Biochemist: The target is an ArsR family transcriptional regulator from Alphaproteobacteria: MQSDVFKALAHPDRRRILALLKQGPKSSGEIAQHFPSAWPTMTRHLAVLKDADLVVAERDGASILYRANASVVEDAAAALLALLRAGAGDEPGGGPTDNPSDREAAE

The starting binder is a nanobody, numbered sequentially along its chain: QLQLVESGGGLVQAGGSLRLSCTASGSVWAMGWFRQGPGKEREFVAYISWSTGRTYYADSVKGRFTISRDNAKNTLYLQMNSLKSEDTAVYYCAAIDLEFSLLGPVWGKGTRVTVSS

The predicted pose of the binder on its target:
């Protein structure tokens, strides 16, 4: 179930954090420069994203850098695309099923 | 706001090939191709994960169509080989922008592909 991922994506600031991290790894201070929010609010957003596996925190010397977990974020994006397949009814995260792919023999 | 511009559609004979392009105005998490044939519902064709390059295809096009991307140009491609008359459709580019702005895709306006026998 991707419900924890989509709950984390519900807040627009968390979506902006992910967009910033697409550019490359950033410290929490570098991220915070893009928001009017107080520092404790930024720390809470990063914790929610980390708990959903949407970001990874890594030590780089004395600093902690955050990066987007591209596979998790892109799987969520792919699930949104899959849900918009008209009439398909396929489950999220899986491939399509029951496509009319074998039509070449039908006549 | 993210904008998508498709190109490359046209008239082609059955058995021929055509290459579609879709240029995004900014970075994306994922892009894909959909199509809508005459009198039919829009259907999935293929998608690609932007950074990982993982691909997925509808069974009806598997082995004949290849999705790819050029990250430097923010451009999605669809190489269509061994075209059949049932591939006649308007082909739409769709993308999930970096901010998930609609919690859903942004759509292009489409490019028409007509396959004649």
């Amino acid at each position: 179930m991707q419900s924890d991922v989509f709950k984390a994506l519900a807040h627009p600031d968390r979506r902006r954090i992910l967009a910033l991290l697409k550019q490359g790894p950033k410290s929490s201070g570098e991220i915070a420069q893009h928001f009017p929010s107080a520092w404790p609010t930024m720390t809470r957003h990063l914790a929610v994203l980390k708990d959903a596996d949407l970001v990874v925190a890594e030590r780089d010397g004395a600093s902690i850098l955050y990066r987007a977990n591209a596979s998790v974020v892109e799987d969520a994006a792919a699930a949104l695309l899959a849900l918009l397949r008209a009439g398909a009814g396929d489950e999220p995260g899986g491939g399509p099923t029951d496509n009319p792919s074998d039509r070449e023999a039908a006549e | 706001q993210l904008q998508l511009v498709e190109s490359g559609g046209g008239l082609v004979q059955a058995g021929g090939s055509l290459r579609l392009s879709c240029t995004a105005s900014g970075s994306v998490w994922a892009m894909g191709w959909f199509r809508q044939g005459p009198g039919k519902e829009r259907e999935f064709v293929a998608y690609i994960s932007w950074s990982t390059g993982r691909t997925y295809y509808a069974d009806s096009v598997k082995g004949r169509f290849t999705i790819s991307r050029d990250n430097a140009k923010n451009t999605l491609y669809l190489q269509m080989n061994s075209l059949k008359s049932e591939d006649t459709a308007v082909y739409y580019c769709a993308a999930i922008d970096l901010e998930f702005s609609l919690l859903g895709p942004v759509w292009g306006k489409g490019t028409r592909v007509t396959v004649s026998s």

Where do they meet?

Structural biologist: On a mostly helical site. The target offers nonpolar L9, L18, A19, V73, A77, A78, L80, L81 and L84, alongside charged R15, R16, K22, E74, D75 and R85. Every structure and outcome here is computed, not measured. Each mutant is compared with the parent, meaning the best design so far.

Biochemist: What does W29L+T52H do to the binder?

Structural biologist: Predicted affinity decreases sharply. In the parent, W29 lies against target L18, K22, V73 and E74, and T52 makes a backbone hydrogen bond to E74. The mutant cannot be placed reliably, so its contacts are unknown. Leucine may cover too little surface, but either mutation could be responsible.

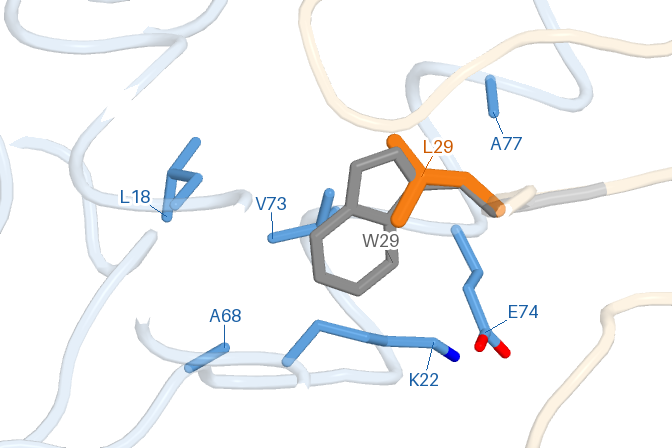
W29L laid onto the parent's pose near target L18, K22, V73 and E74, with the old side chain gray, the new orange and the target blue. These views use one predicted model apiece and draw its polar contacts as dashes; some don't hold up in repeat predictions, and the text doesn't count them.

Biochemist: And W29I+S49N?

Structural biologist: It comes out far behind in the prediction, again without a trustworthy pose. It replaces both the broad tryptophan ring and a small serine resting against target E74. Lost coverage or crowding could explain that.

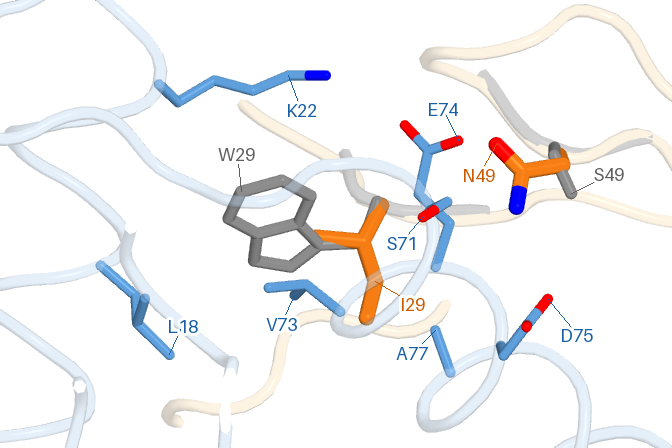
W29I+S49N laid onto the parent's pose, with target L18, K22, E74 and D75.

Biochemist: What about S51D?

Structural biologist: Predicted affinity increases, and this becomes the parent. Serine hydrogen-bonds to target E74 through its side chain and backbone. Aspartate keeps the backbone bond and adds a salt bridge to target K22, which apparently outweighs having its negative charge close to E74. The pose also shifts, bringing binder P105 against target L81.

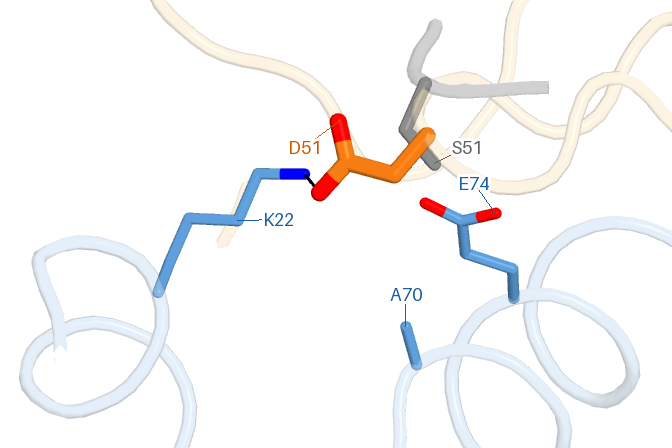
S51D beside target K22, A70 and E74.

Biochemist: How does A30V+L102S fare?

Structural biologist: It outperforms the parent in silico, so both mutations carry forward. A30 touches target A77, whereas valine, in a shifted pose, also reaches E74 and L81. Position 102 has no lasting target contact before or after. Fuller nonpolar packing by valine is the likelier cause, though it isn't isolated.

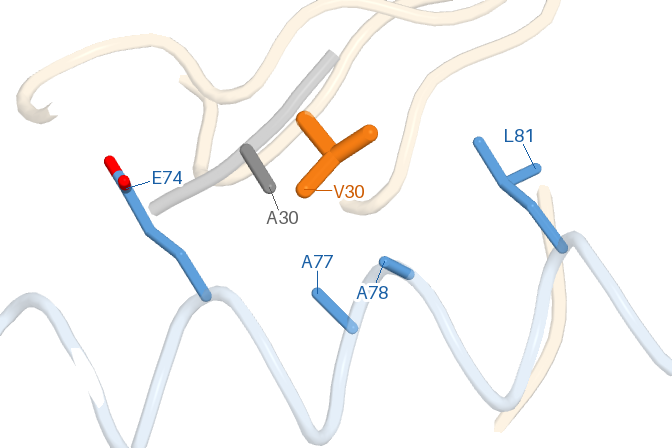
A30V with target E74, A77, A78 and L81.

Biochemist: And I96W?

Structural biologist: It scores level with the parent and isn't kept. Isoleucine contacts target A77, L80 and L81; tryptophan gives up L81 but hydrogen-bonds to the A77 backbone. As the pose shifts, binder S27 and V28 reach target K22, while binder F100 leaves target L9 and V73. The gains and losses may cancel.

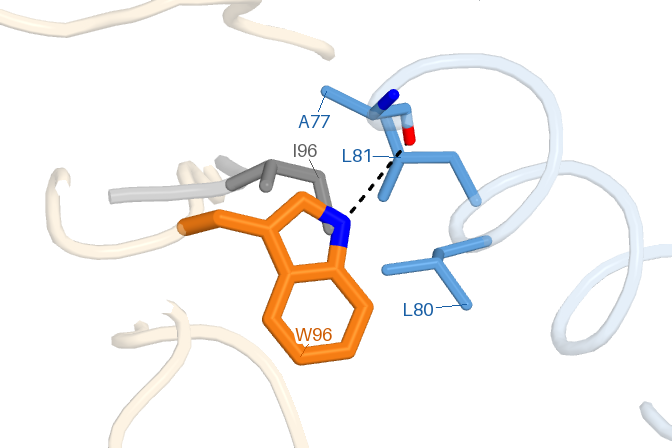
I96W beside target A77, L80 and L81.

Biochemist: What happens with E99I?

Structural biologist: Predicted affinity is essentially unchanged, so E99 stays. Glutamate leans on target R16 and makes a backbone hydrogen bond to R15; isoleucine sits against A19 instead. In the shifted pose, binder L98 loses its contacts, but F100 picks up a backbone bond to target R15, perhaps compensating.

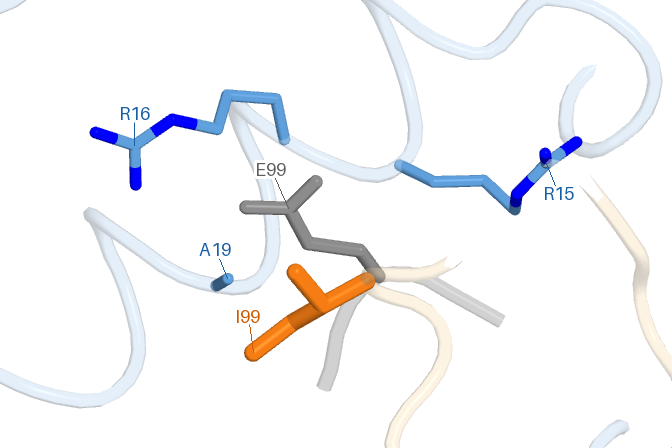
E99I with target R15, R16 and A19.

Biochemist: And S49K?

Structural biologist: It scores far below the parent. The serine nestles against target E74, and with lysine no dependable pose emerges. A positive charge might seem suited to that glutamate, so I suspect there is too little room. That would also fit the mutant containing S49N.

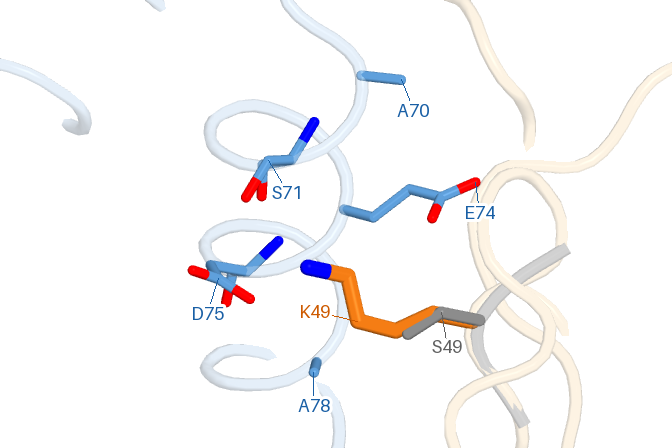
S49K laid onto the parent's pose near target S71, E74 and D75.

Biochemist: What about W50H+E99Q?

Structural biologist: That mutant underperforms in silico. Histidine retains tryptophan's backbone hydrogen bond to target E74, and glutamine retains glutamate's contacts with target R15 and R16. These contacts don't explain the decline.

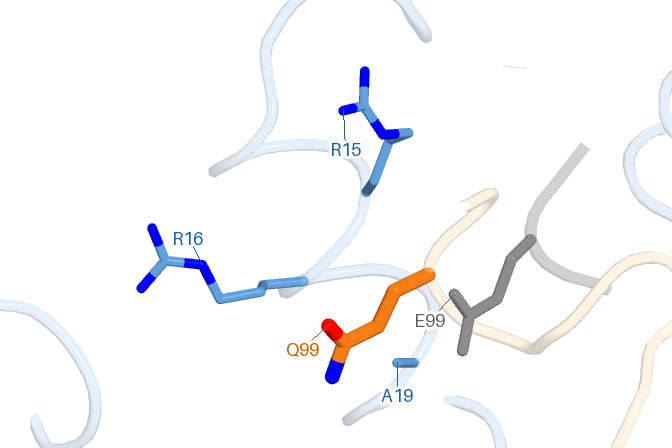
E99Q beside target R15, R16 and A19.

Biochemist: How about V28D+L103I?

Structural biologist: Predicted affinity decreases steeply. L103 rests on target L9 and R15, but isoleucine only grazes L80. Residue 28 just brushes target K22 either way. The pose shifts, and binder W50 loses its backbone bond to target E74. Isoleucine branches nearer the backbone and may fit poorly, although the new charge at 28 could also matter.

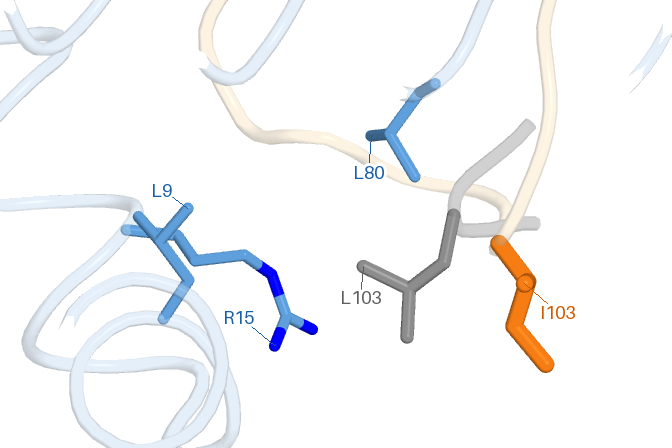
L103I with target L9, R15 and L80.

Biochemist: And Y47E+T52N?

Structural biologist: It comes out behind in the prediction. Tyrosine covers target A78 and L81, while glutamate reaches only L81. Asparagine preserves threonine's hydrogen bonds to target E74, yet binder W29 and W50 lose their contacts with that residue. A carboxylate probably suits the nonpolar patch less than a ring does, but T52N may contribute.

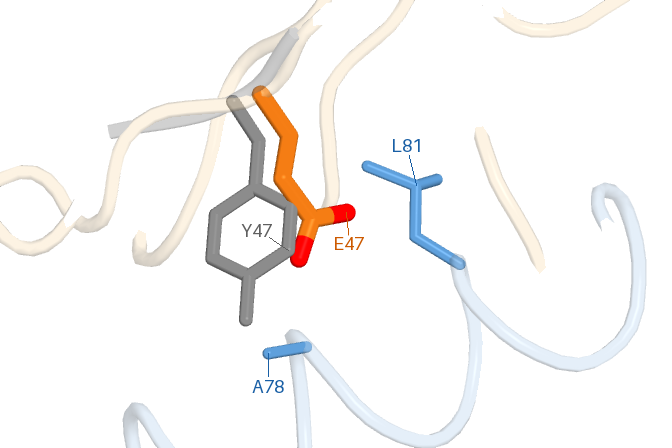
Y47E beside target A78 and L81.

Biochemist: What does T52G+F100Y do?

Structural biologist: It underperforms by a wide margin in silico, with no reliable placement. In the parent, T52 hydrogen-bonds to target E74, and F100 sits among target L9, R15, V73, A77 and L80. Glycine removes a bonding hydroxyl, while tyrosine would add one in largely greasy surroundings. Either could be costly.

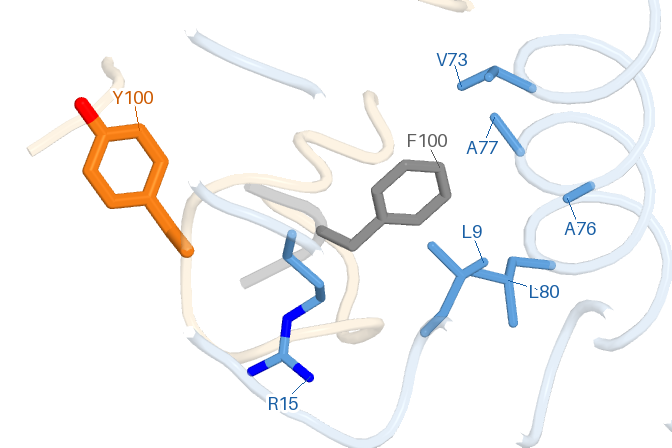
F100Y laid onto the parent's pose among target L9, R15, V73, A77 and L80.

Biochemist: And V30Y+T52H?

Structural biologist: This one scores far below the parent. Residue 30 keeps target A77 and L81 but trades E74 for A78, and histidine loses threonine's bonds to E74 without finding a steady partner. The binder shifts so that its Y47 and R54 engage E74 instead. Bulk at 30, lost bonding at 52, or both may be to blame.

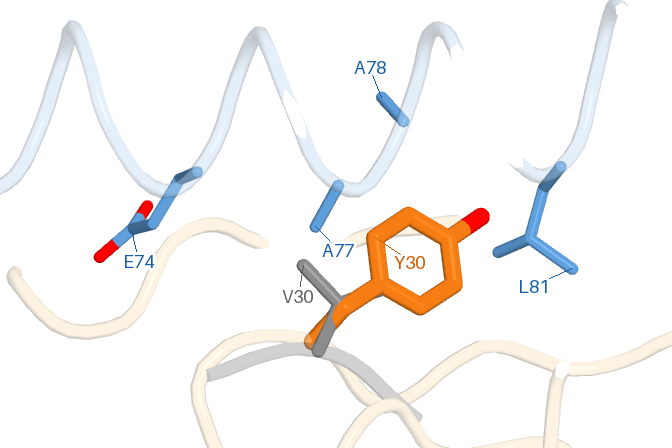
V30Y with target E74, A77, A78 and L81.

Biochemist: What about Y56D+L98A?

Structural biologist: It comes out ahead in the prediction and becomes the parent. Y56 lies against target R85 and hydrogen-bonds to it; aspartate makes a salt bridge there. Alanine at 98 keeps leucine's contact with target A19 but releases K22. Binder V28 and F100 gain backbone bonds to target K22 and R15, respectively, although binder E99 leaves R16. Charge pairing may help, and the smaller residue may let the loops settle, but their shares can't be separated.

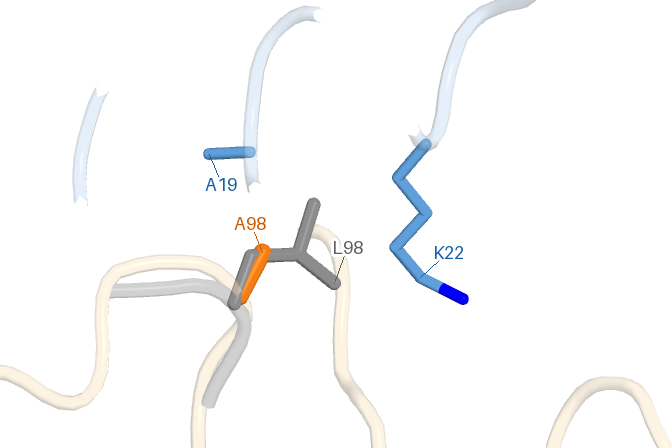
L98A beside target A19 and K22.

Biochemist: How does T52G+E99D compare?

Structural biologist: Predicted affinity decreases. Glycine loses threonine's hold on target A70 and E74, while residue 99 keeps its backbone bond to target R15. Binder W29 and V30 also leave E74, and the bridge from D51 to target K22 disappears. That points toward T52 supporting its neighbors, without proving it.

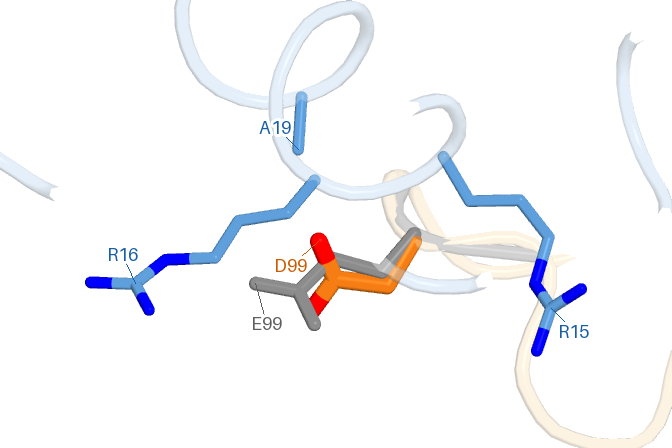
E99D near target R15, R16 and A19, with the parent laid onto the mutant's pose.

Biochemist: And W29I+W50R?

Structural biologist: It falls far behind in the prediction. Isoleucine keeps target V73 and E74 and adds A77, but loses tryptophan's reach to L18 and K22. Residue 50 retains its backbone bond to E74. Every mutant replacing W29 does much worse, suggesting that the ring's span matters, though each carries another mutation.

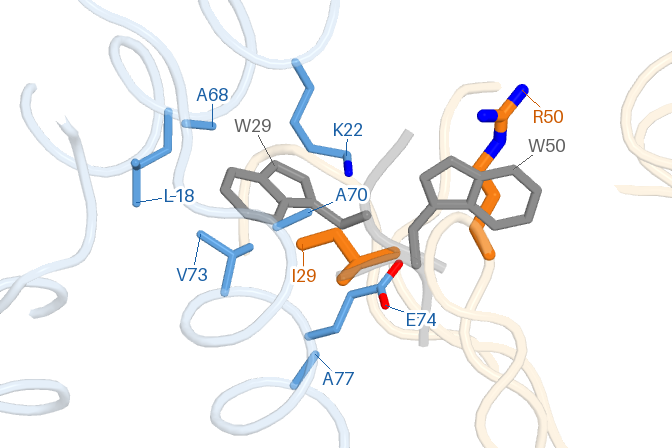
W29I+W50R with target L18, K22, V73, E74 and A77.

Biochemist: What happens with E99A?

Structural biologist: It roughly ties the parent in silico and isn't adopted. The backbone bond to target R15 gives way to glancing contact with R15 and A19. The pose shifts, and binder I96 leaves target L80 and L81. As with E99I, the glutamate side chain seems dispensable.

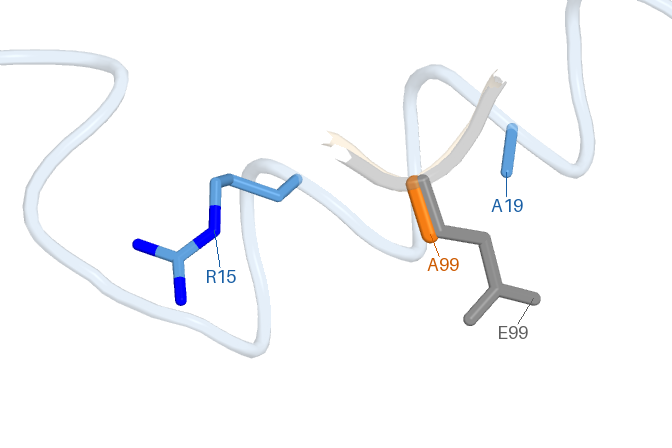
E99A near target R15 and A19, with the parent laid onto the mutant's pose.

Biochemist: And G104E?

Structural biologist: Predicted affinity holds about steady, and the parent stays. Glycine scarcely meets target L80, and glutamate makes no persistent contact, so the new charge probably has little to act on.

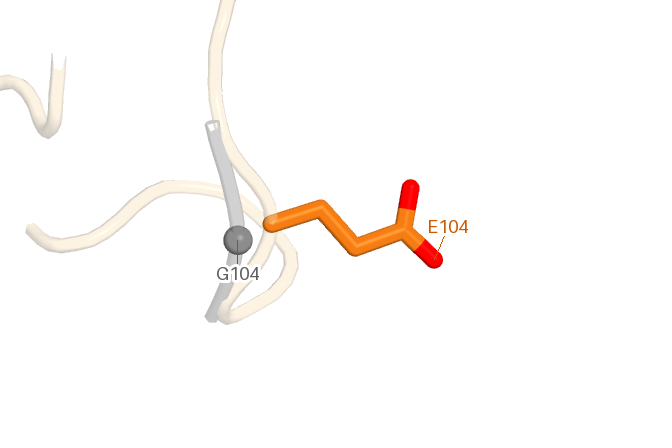
G104E, with the parent laid onto the mutant's pose and no target residue close enough to draw.

Biochemist: What about D51Y+G104L?

Structural biologist: It scores below the parent. Tyrosine keeps the backbone bond to target E74 and touches A70, but forfeits the salt bridge to K22. Leucine at 104 finds no steady partner. Since 104 tolerates glutamate and S51D helps on its own, the lost bridge is the likelier cause.

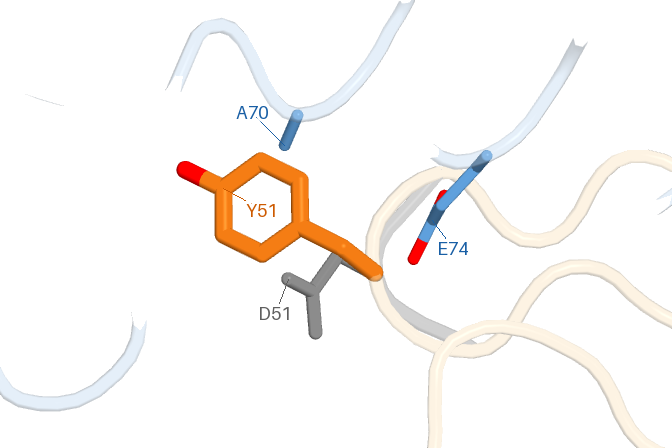
D51Y near target A70 and E74, with the parent laid onto the mutant's pose.

Biochemist: Which design ranks highest overall?

Structural biologist: The one carrying A30V+S51D+Y56D+L98A+L102S. It comes out far ahead of the start in the prediction, with a confidently modelled interface.

Its sequence is: QLQLVESGGGLVQAGGSLRLSCTASGSVWVMGWFRQGPGKEREFVAYISWDTGRTDYADSVKGRFTISRDNAKNTLYLQMNSLKSEDTAVYYCAAIDAEFSSLGPVWGKGTRVTVSS

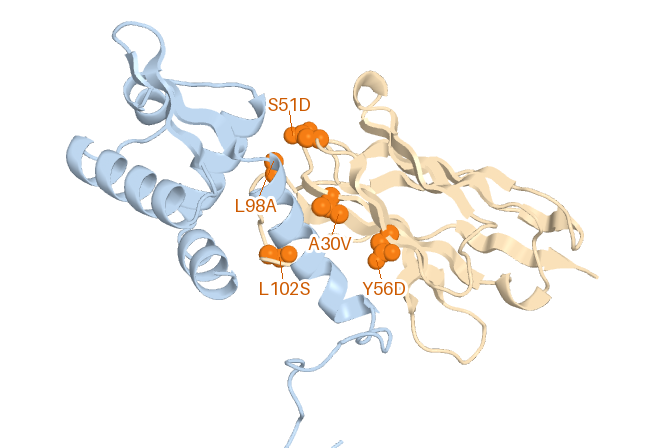
The final complex, with the target pale blue, the binder pale orange and side chains that differ from the start as orange spheres.

Biochemist: So what does this target want from a binder?

Structural biologist: The predictions favor a nonpolar center with matched charges around it. The binder's broad W29 ring spans target L18, K22, V73 and E74, and its F100 ring sits between target L9 and L80. Compact V30, aromatic Y47 and hydrophobic I96 cover the target helix around A77 to L81, while L103 rests against target R15.

Target E74 takes backbone hydrogen bonds from binder residues 50 to 52, with threonine preferred at 52 and a small serine at 49. Binder D51, R54 and D56 pair with target K22, D75 and R85, respectively. Alanine suffices at 98, and 96, 99 and 104 each tolerate the single mutations tried.

The predictions argue against lysine at 49. Less certainly, because the evidence comes from paired mutations, they also disfavor shrinking W29, replacing T52, tyrosine at 30, 51 or 100, an acid at 28 or 47, and isoleucine at 103.